# Editing a minibinder against a DUF951 domain-containing protein

The target was a DUF951 domain-containing protein.

Target sequence: MDIKIGDTVRLKKKHPCGSYDWQIVRIGADIGIKCLQCQHRVLLPRSVFEHRVKAVISKEEPMPRKTSSELIKELEARLADLLAHWPAHSVSLHLWQQREELEEELEKLKKETGKS

Starting binder sequence: SYAEEFIRYLEEYLMENLNEVVENLMDDDEEEMERTSKIWFDYIFDDFAEEKGLSGREAYRLLRRNRRELERERRRLFEKYIFREVRERERRRQ

Predicted structure:
Amino acid sequence: MDIKIGDTVRLKKKHPCGSYDWQIVRIGADIGIKCLQCQHRVLLPRSVFEHRVKAVISKEEPMPRKTSSELIKELEARLADLLAHWPAHSVSLHLWQQREELEEELEKLKKETGKS
Amino acid sequence: SYAEEFIRYLEEYLMENLNEVVENLMDDDEEEMERTSKIWFDYIFDDFAEEKGLSGREAYRLLRRNRRELERERRRLFEKYIFREVRERERRRQ
């Protein structure tokens, strides 16, 4: 299946909030999707995601393939931005989860490229 | 503890919303049911955390410190109220 970050998809099964529509926010061994109604993020194995997709609603323009080094730098910049805007208090659960996801993906990519 | 309070909250939620949750899991195989139950768990946990006024840090720590207990209780409660009912309704449709 030809998908990329930013694509909007409709799944066969709705999120508990009632919405069927999701935006792809992560692509790897697993597919990260964000519910367009409530912004909950869900991580599905690629095979499960592909079986659940009913339609691709919109596609972002294709981007040049990034090298592992370029992807690591991009993720580090996203993590740095998240931390620069980190609230002094009252940090939401979703912010903590976003941080964990970025840190885990960076660790995984760095191990794959030999950068530790 | 908040973990015990959440487990009670989760059980009550499943009982009060049984039909909706069961219908959402219809047509899932066993592996998919397990995965969908985690999605419901996260949704219900967010509701609980908001109701208790937990900060994001407190909510995150609650989940992390109690991960094994909460995973065990999620599986137990979903099996008790939801998975068996899904399987029964699937059988009746055949």
């Amino acid at each position: 299946m030809d998908i990329k970050i930013g694509d909007t998809v409709r799944l066969k099964k709705k999120h508990p909030c009632g919405s069927y529509d999701w935006q792809i926010v992560r692509i790897g061994a697993d597919i990260g999707i964000k519910c367009l109604q409530c912004q909950h993020r869900v991580l599905l194995p690629r095979s499960v995601f592909e079986h659940r997709v009913k339609a691709v609603i919109s596609k972002e323009e294709p981007m040049p393939r990034k090298t592992s080094s370029e992807l690591i730098k991009e993720l580090e910049a996203r993590l740095a931005d998240l931390l620069a805007h980190w609230p002094a208090h009252s940090v939401s659960l979703h912010l903590w989860q976003q941080r964990e996801e970025l840190e885990e993906e960076l660790e995984k990519l760095k191990k794959e490229t030999g950068k530790s | 503890s908040y973990a015990e309070e959440f487990i009670r909250y989760l059980e009550e939620y499943l009982m009060e919303n049984l039909n909706e949750v069961v219908e959402n899991l219809m047509d899932d195989d066993e592996e998919e049911m397990e995965r969908t139950s985690k999605i419901w768990f996260d949704y219900i946990f967010d509701d609980f955390a908001e109701e208790k006024g937990l900060s994001g840090r407190e909510a995150y720590r609650l989940l992390r410190r109690n991960r094994r207990e909460l995973e065990r209780e999620r599986r137990r409660l979903f099996e008790k109220y939801i998975f068996r009912e899904v399987r029964e309704r699937e059988r009746r449709r055949q």

All structures and binding effects here were computed rather than measured, and they may be mistaken.

## 1. D46L and L63F

With D46L in binder helix 2 and L63F in helix 3, predicted binding came out weaker than for the starting design. Both edits added hydrophobic surface, but neither design could be placed reliably on the target, so there were no contacts to explain the decline. The starting design was retained.

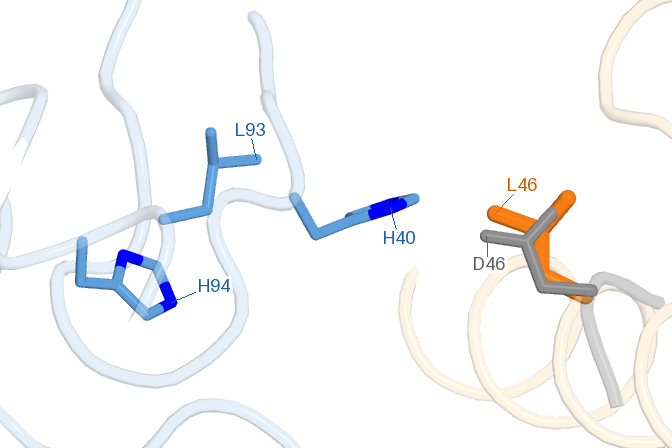
D46L with target H40, L93 and H94, showing the old side chain in gray, the new one in orange and target residues in blue. Here and below, any dashes link polar atoms that lie close in one sampled model; the text follows the consensus of the predictions, so the two can differ.

## 2. R57F and A59L

R57F and A59L, both in binder helix 3, likely left complex formation about where it was for the starting design. An aromatic ring replaced a positive charge and leucine replaced a small alanine, yet the binder's position on the target remained uncertain. Neither edit was kept.

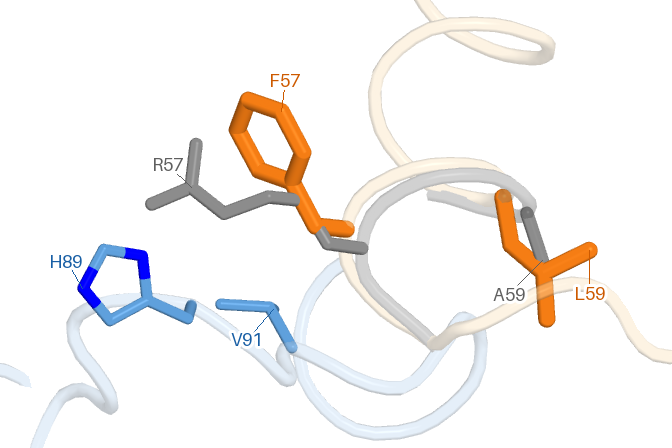
R57F and A59L with target H89 and V91, the old binder laid onto the new pose.

## 3. N24H and E32D

Given N24H in binder helix 1 and E32D in helix 2, the model expected better binding than for the starting design. A well-defined complex emerged for the first time. Binder H24 lay against target K13 and K14, hydrogen bonding through its own backbone to K13 and also bonding to the backbone of K14. Binder D32 formed a salt bridge with target R52.

The histidine ring may have suited the long lysine side chains, and the shorter acid may have met the arginine more readily, but neither edit was tested alone. The pair was carried forward as the best design so far.

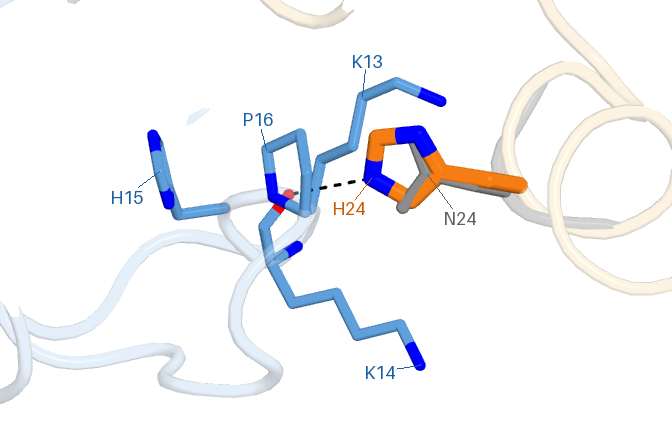
N24H beside target K13, K14, H15 and P16.

## 4. Y43N

The call for Y43N, in binder helix 2, was that predicted binding was sharply down from the best design so far. The tyrosine had rested on the target loop formed by H15, P16 and C17; with asparagine, the binder no longer had a dependable placement. Aromatic rings pack well against proline and histidine, and a small polar amide probably could not cover the same surface. Y43 stayed.

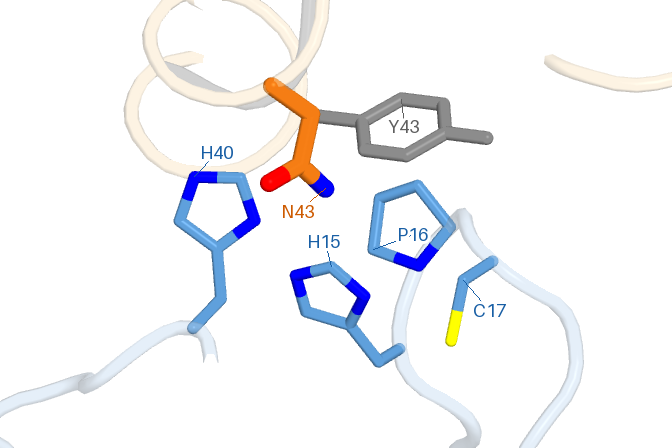
Y43N laid onto the earlier design's pose, with target H15, P16, C17 and H40.

## 5. D46S and Y60A

With D46S in binder helix 2 and Y60A in helix 3, computed binding came out far weaker than for the best design so far. Binder D46 had touched target H40 and hydrogen bonded to H94, while binder Y60 had packed against target L93 and W96. After the edits, the arrangement of the complex was uncertain. Cutting tyrosine back to alanine could have removed useful hydrophobic packing, although this design could not separate the two effects. Both edits were dropped.

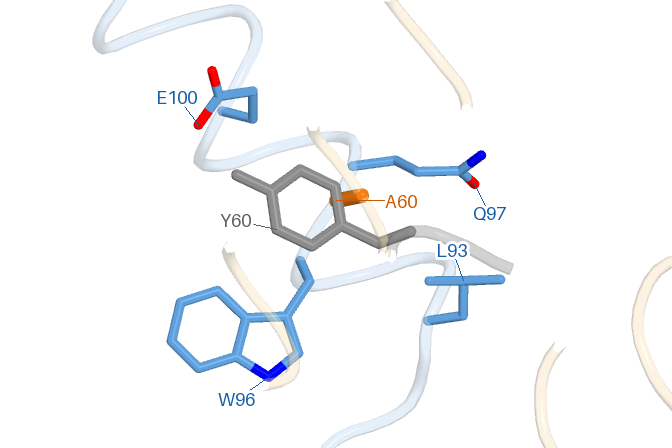
Y60A with target L93, W96, Q97 and E100.

## 6. H24Q and D46S

H24Q in binder helix 1, together with D46S in helix 2, likely disfavored complex formation strongly relative to the best design so far. The edits replaced the histidine that met target K13 and K14 and the aspartate that met target H40 and H94, and no clear binding mode remained. A flexible glutamine may have been a poor substitute for the ring, but the loss could not be assigned to either edit. Neither was kept.

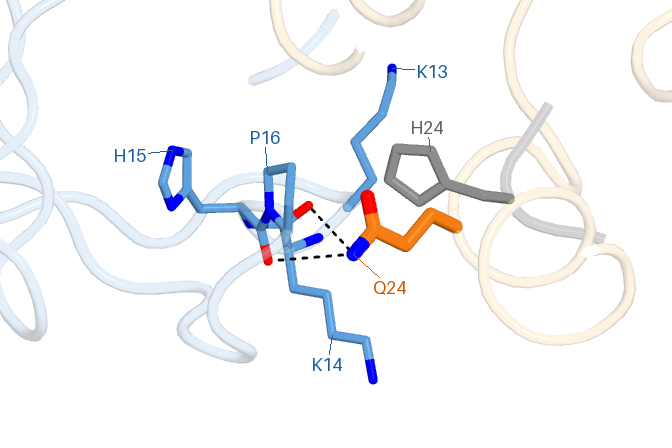
H24Q next to target K13, K14, H15 and P16.

## 7. D46Y

Given D46Y alone in binder helix 2, the model expected greatly diminished binding compared with the best design so far. Aspartate had fitted beside target H40 and H94, whereas the tyrosine variant could not be positioned with confidence. One plausible reading was that a bulky ring crowded the space near these histidines. The edit was discarded.

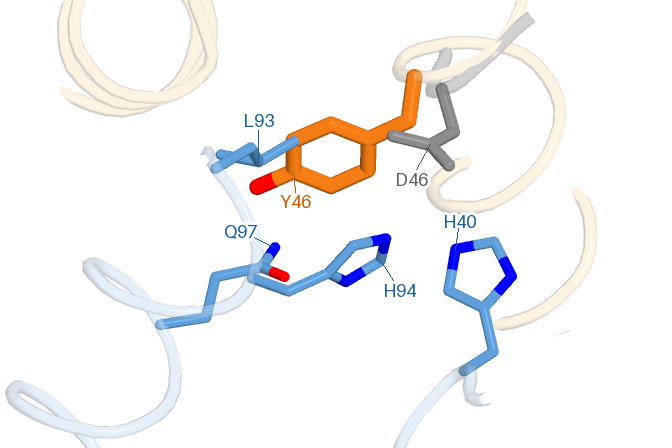
D46Y laid onto the earlier design's pose, with target H40, L93, H94 and Q97.

## 8. R35A and Y60L

For R35A in binder helix 2 and Y60L in helix 3, the prediction was that binding was up on the best design so far. Binder R35 had packed against target V48 but also brought its positive charge close to target R52. Alanine only grazed target L44, P45, V48 and R52. Binder L60 kept the tyrosine's contact with target L93 and gave up the one with W96.

Elsewhere, binder E31 gained a hydrogen bond to target S47 and packing against V48, and binder D32 gained a backbone hydrogen bond to target R52. Relief of charge repulsion may have let helix 2 settle while leucine preserved enough hydrophobic contact, though the edits' shares were unknown. Both were carried forward.

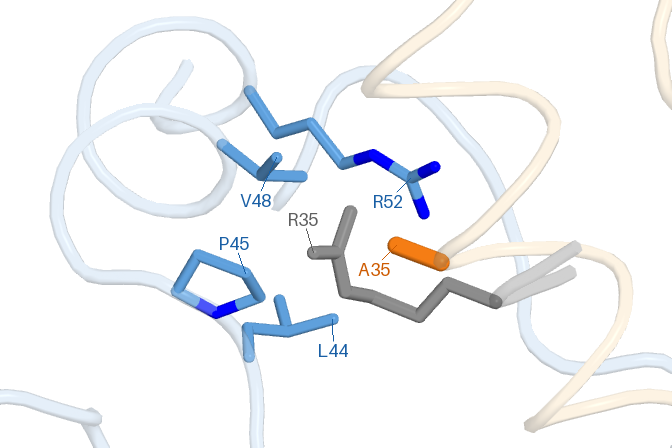
R35A with target L44, P45, V48 and R52.

## 9. I39L

With I39L in binder helix 2, modelled binding came out much weaker than for the best design so far. Both side chains sat against target P16 and V42, so the contacts did not explain the drop. Isoleucine branches closer to the backbone than leucine does, and that shape may have fitted this patch better. I39 was retained.

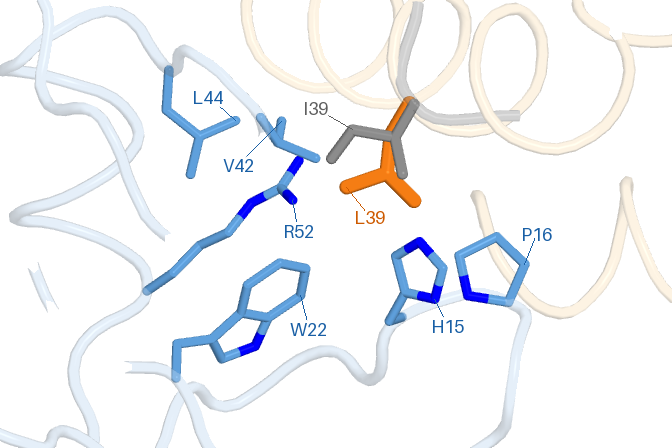
I39L among target H15, P16, W22, V42, L44 and R52.

## 10. D28Q and G56Q

D28Q in a binder loop and G56Q in helix 3 likely made complex formation far less favorable than for the best design so far. Binder D28 had formed salt bridges with target K13 and R52, and binder G56 had shared a backbone-to-backbone hydrogen bond with target V91. The variant had no reliable placement. Losing the negative charge could have been costly, as could adding a side chain where the backbones approached closely. Both edits were rejected.

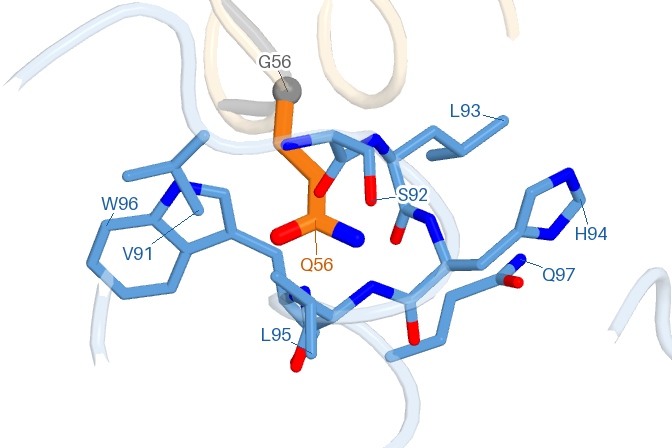
G56Q laid onto the earlier design's pose, with target V91 through Q97.

## 11. T36Y

Given T36Y in binder helix 2, the model expected much poorer binding than for the best design so far. Threonine had hydrogen bonded to target R52. Tyrosine instead leaned against target K13 and R52, and binder D32 lost its backbone hydrogen bond to R52. The large ring seemed to disturb the polar contacts around the arginine, with the new packing offering too little in return. The edit was dropped.

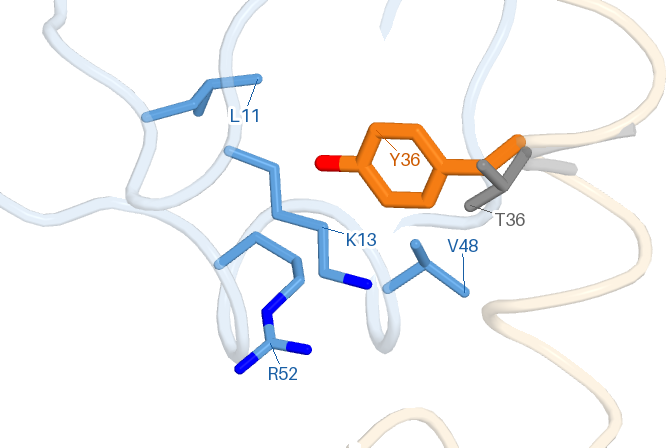
T36Y with target L11, K13, V48 and R52.

## 12. D28Y

The call for D28Y, in the binder loop, was a steep fall in predicted binding from the best design so far. The acid that had paired with target K13 and R52 was gone, and the complex became poorly defined. This edit isolated position 28 and, consistent with design 10, suggested that a compact negative group mattered beside these basic residues. D28 stayed.

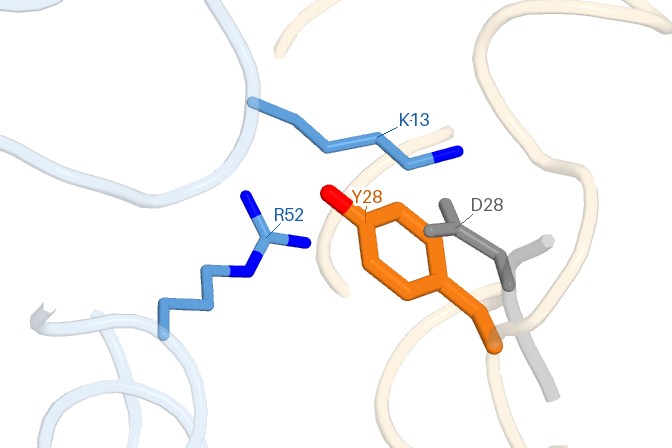
D28Y beside target K13 and R52.

## 13. D46S

With D46S alone in binder helix 2, predicted binding came out stronger than for the best design so far. Aspartate had packed against target H40 and H94 and hydrogen bonded to H94, while serine only brushed target H40 and L93. The reduced contact did not readily explain the gain. A small neutral side chain may have avoided the cost of partly burying a charge without causing crowding.

D46S was carried forward. Its result cast suspicion on Y60A and H24Q in designs 5 and 6, although those designs had been built on an earlier sequence.

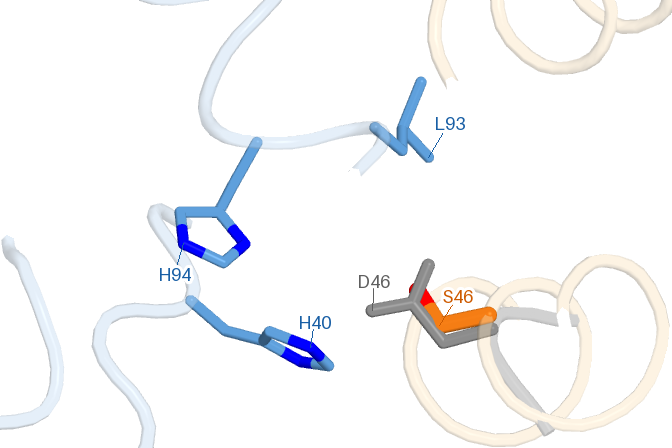
D46S with target H40, L93 and H94.

## 14. R67K

R67K in binder helix 3 likely left complex formation essentially unchanged from the best design so far. Neither arginine nor lysine made a persistent contact with the target, and the swap preserved the positive charge, which probably accounted for the lack of effect. The edit was not kept.

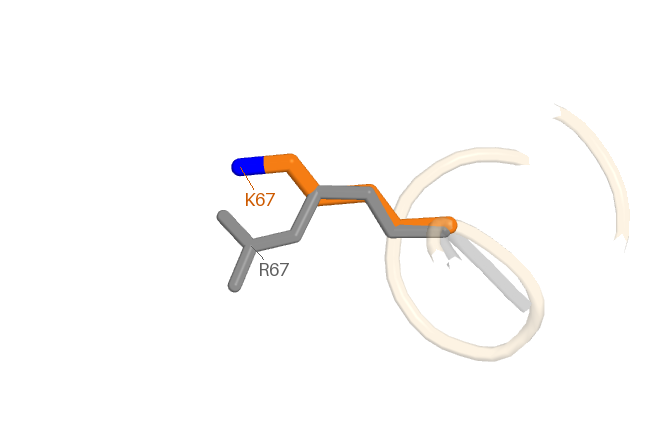
R67K, with no target residue close enough to be drawn.

## 15. D32F

Given D32F in binder helix 2, the model expected binding to fall far below that of the best design so far. Phenylalanine kept the aspartate's packing against target V48 and its backbone hydrogen bond to R52, and it also reached target H51. However, packing was lost between binder H24 and target K13, and between binder E31 and target V48. The ring may have displaced its neighbors while removing a charge suited to this basic surface. D32 was retained.

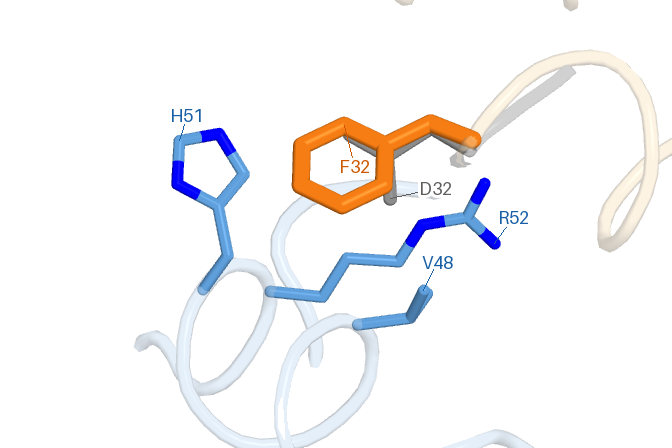
D32F with target V48, H51 and R52.

## 16. T36D

For T36D in binder helix 2, the prediction was that binding was up relative to the best design so far. Where threonine had hydrogen bonded to target R52, aspartate formed salt bridges with target K13 and R52. Binder D32 also gained a hydrogen bond to target H51 and a salt bridge with R52.

In exchange, binder H24 stopped packing against target K14, binder M26 lost its backbone hydrogen bond to target K13, and binder D28 lost its salt bridge with target R52. The new charge pairing apparently outweighed these losses, and the contrast with T36Y suggested that the site preferred a short acid to a large ring. The edit was kept.

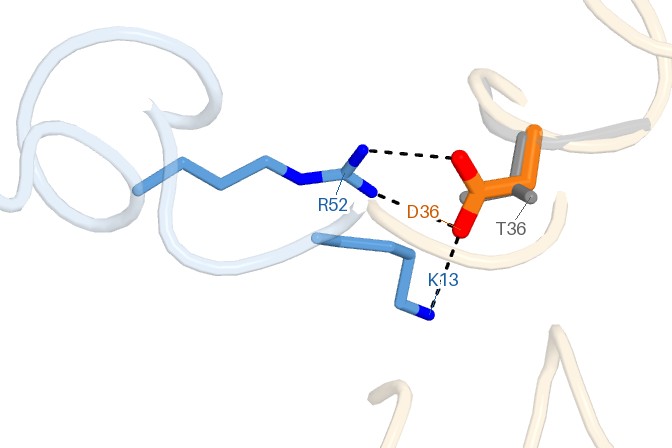
T36D with target K13 and R52.

## The final design and what the target wanted

Design 16 was the best overall, with a confidently modelled interface and far better predicted binding than the start. It carried N24H, E32D, R35A, T36D, D46S and Y60L.

Final binder sequence: SYAEEFIRYLEEYLMENLNEVVEHLMDDDEEDMEADSKIWFDYIFSDFAEEKGLSGREALRLLRRNRRELERERRRLFEKYIFREVRERERRRQ

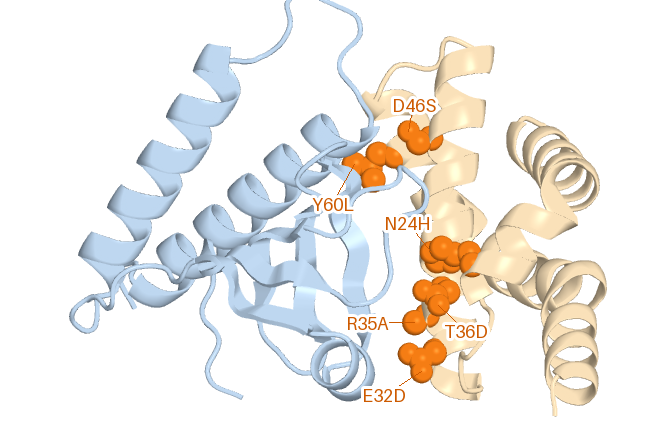
The whole final complex, with the target in pale blue, the binder in pale orange and side chains that differ from the start as orange spheres.

The predictions favored short acidic side chains at binder positions 28, 32 and 36, facing the basic patch formed by target K13 and R52. Flanking these acids, binder H24 hydrogen bonded to the target loop at K13 and K14, and binder E31 met target S47 and V48. The support for histidine at position 24 came only from paired edits.

Around target P16, the predictions favored closely fitting hydrophobic and aromatic side chains. Binder I39 covered target P16 and V42, and binder Y43 spanned target H15, P16, C17 and H40. Binder W40 also met the proline but was never varied. Nearby, at binder position 46, a small neutral serine fared best.

Target L93 anchored another hydrophobic patch, contacted by binder F45, A59, L60 and L63. Around it, binder G56 bonded to the backbone of target V91, binder R57 lay against target W96, and binder R64 formed salt bridges with target E100 and E104. None of these binder positions was edited alone, so their individual preferences were less certain.

Overall, the predictions favored keeping the acids, I39 and Y43, and avoiding aromatic bulk at binder positions 28, 32, 36 and 46. On the weaker evidence of paired edits, they also favored keeping glycine at 56, retaining a hydrophobic side chain larger than alanine at 60, and avoiding a positive charge at 35 beside target R52.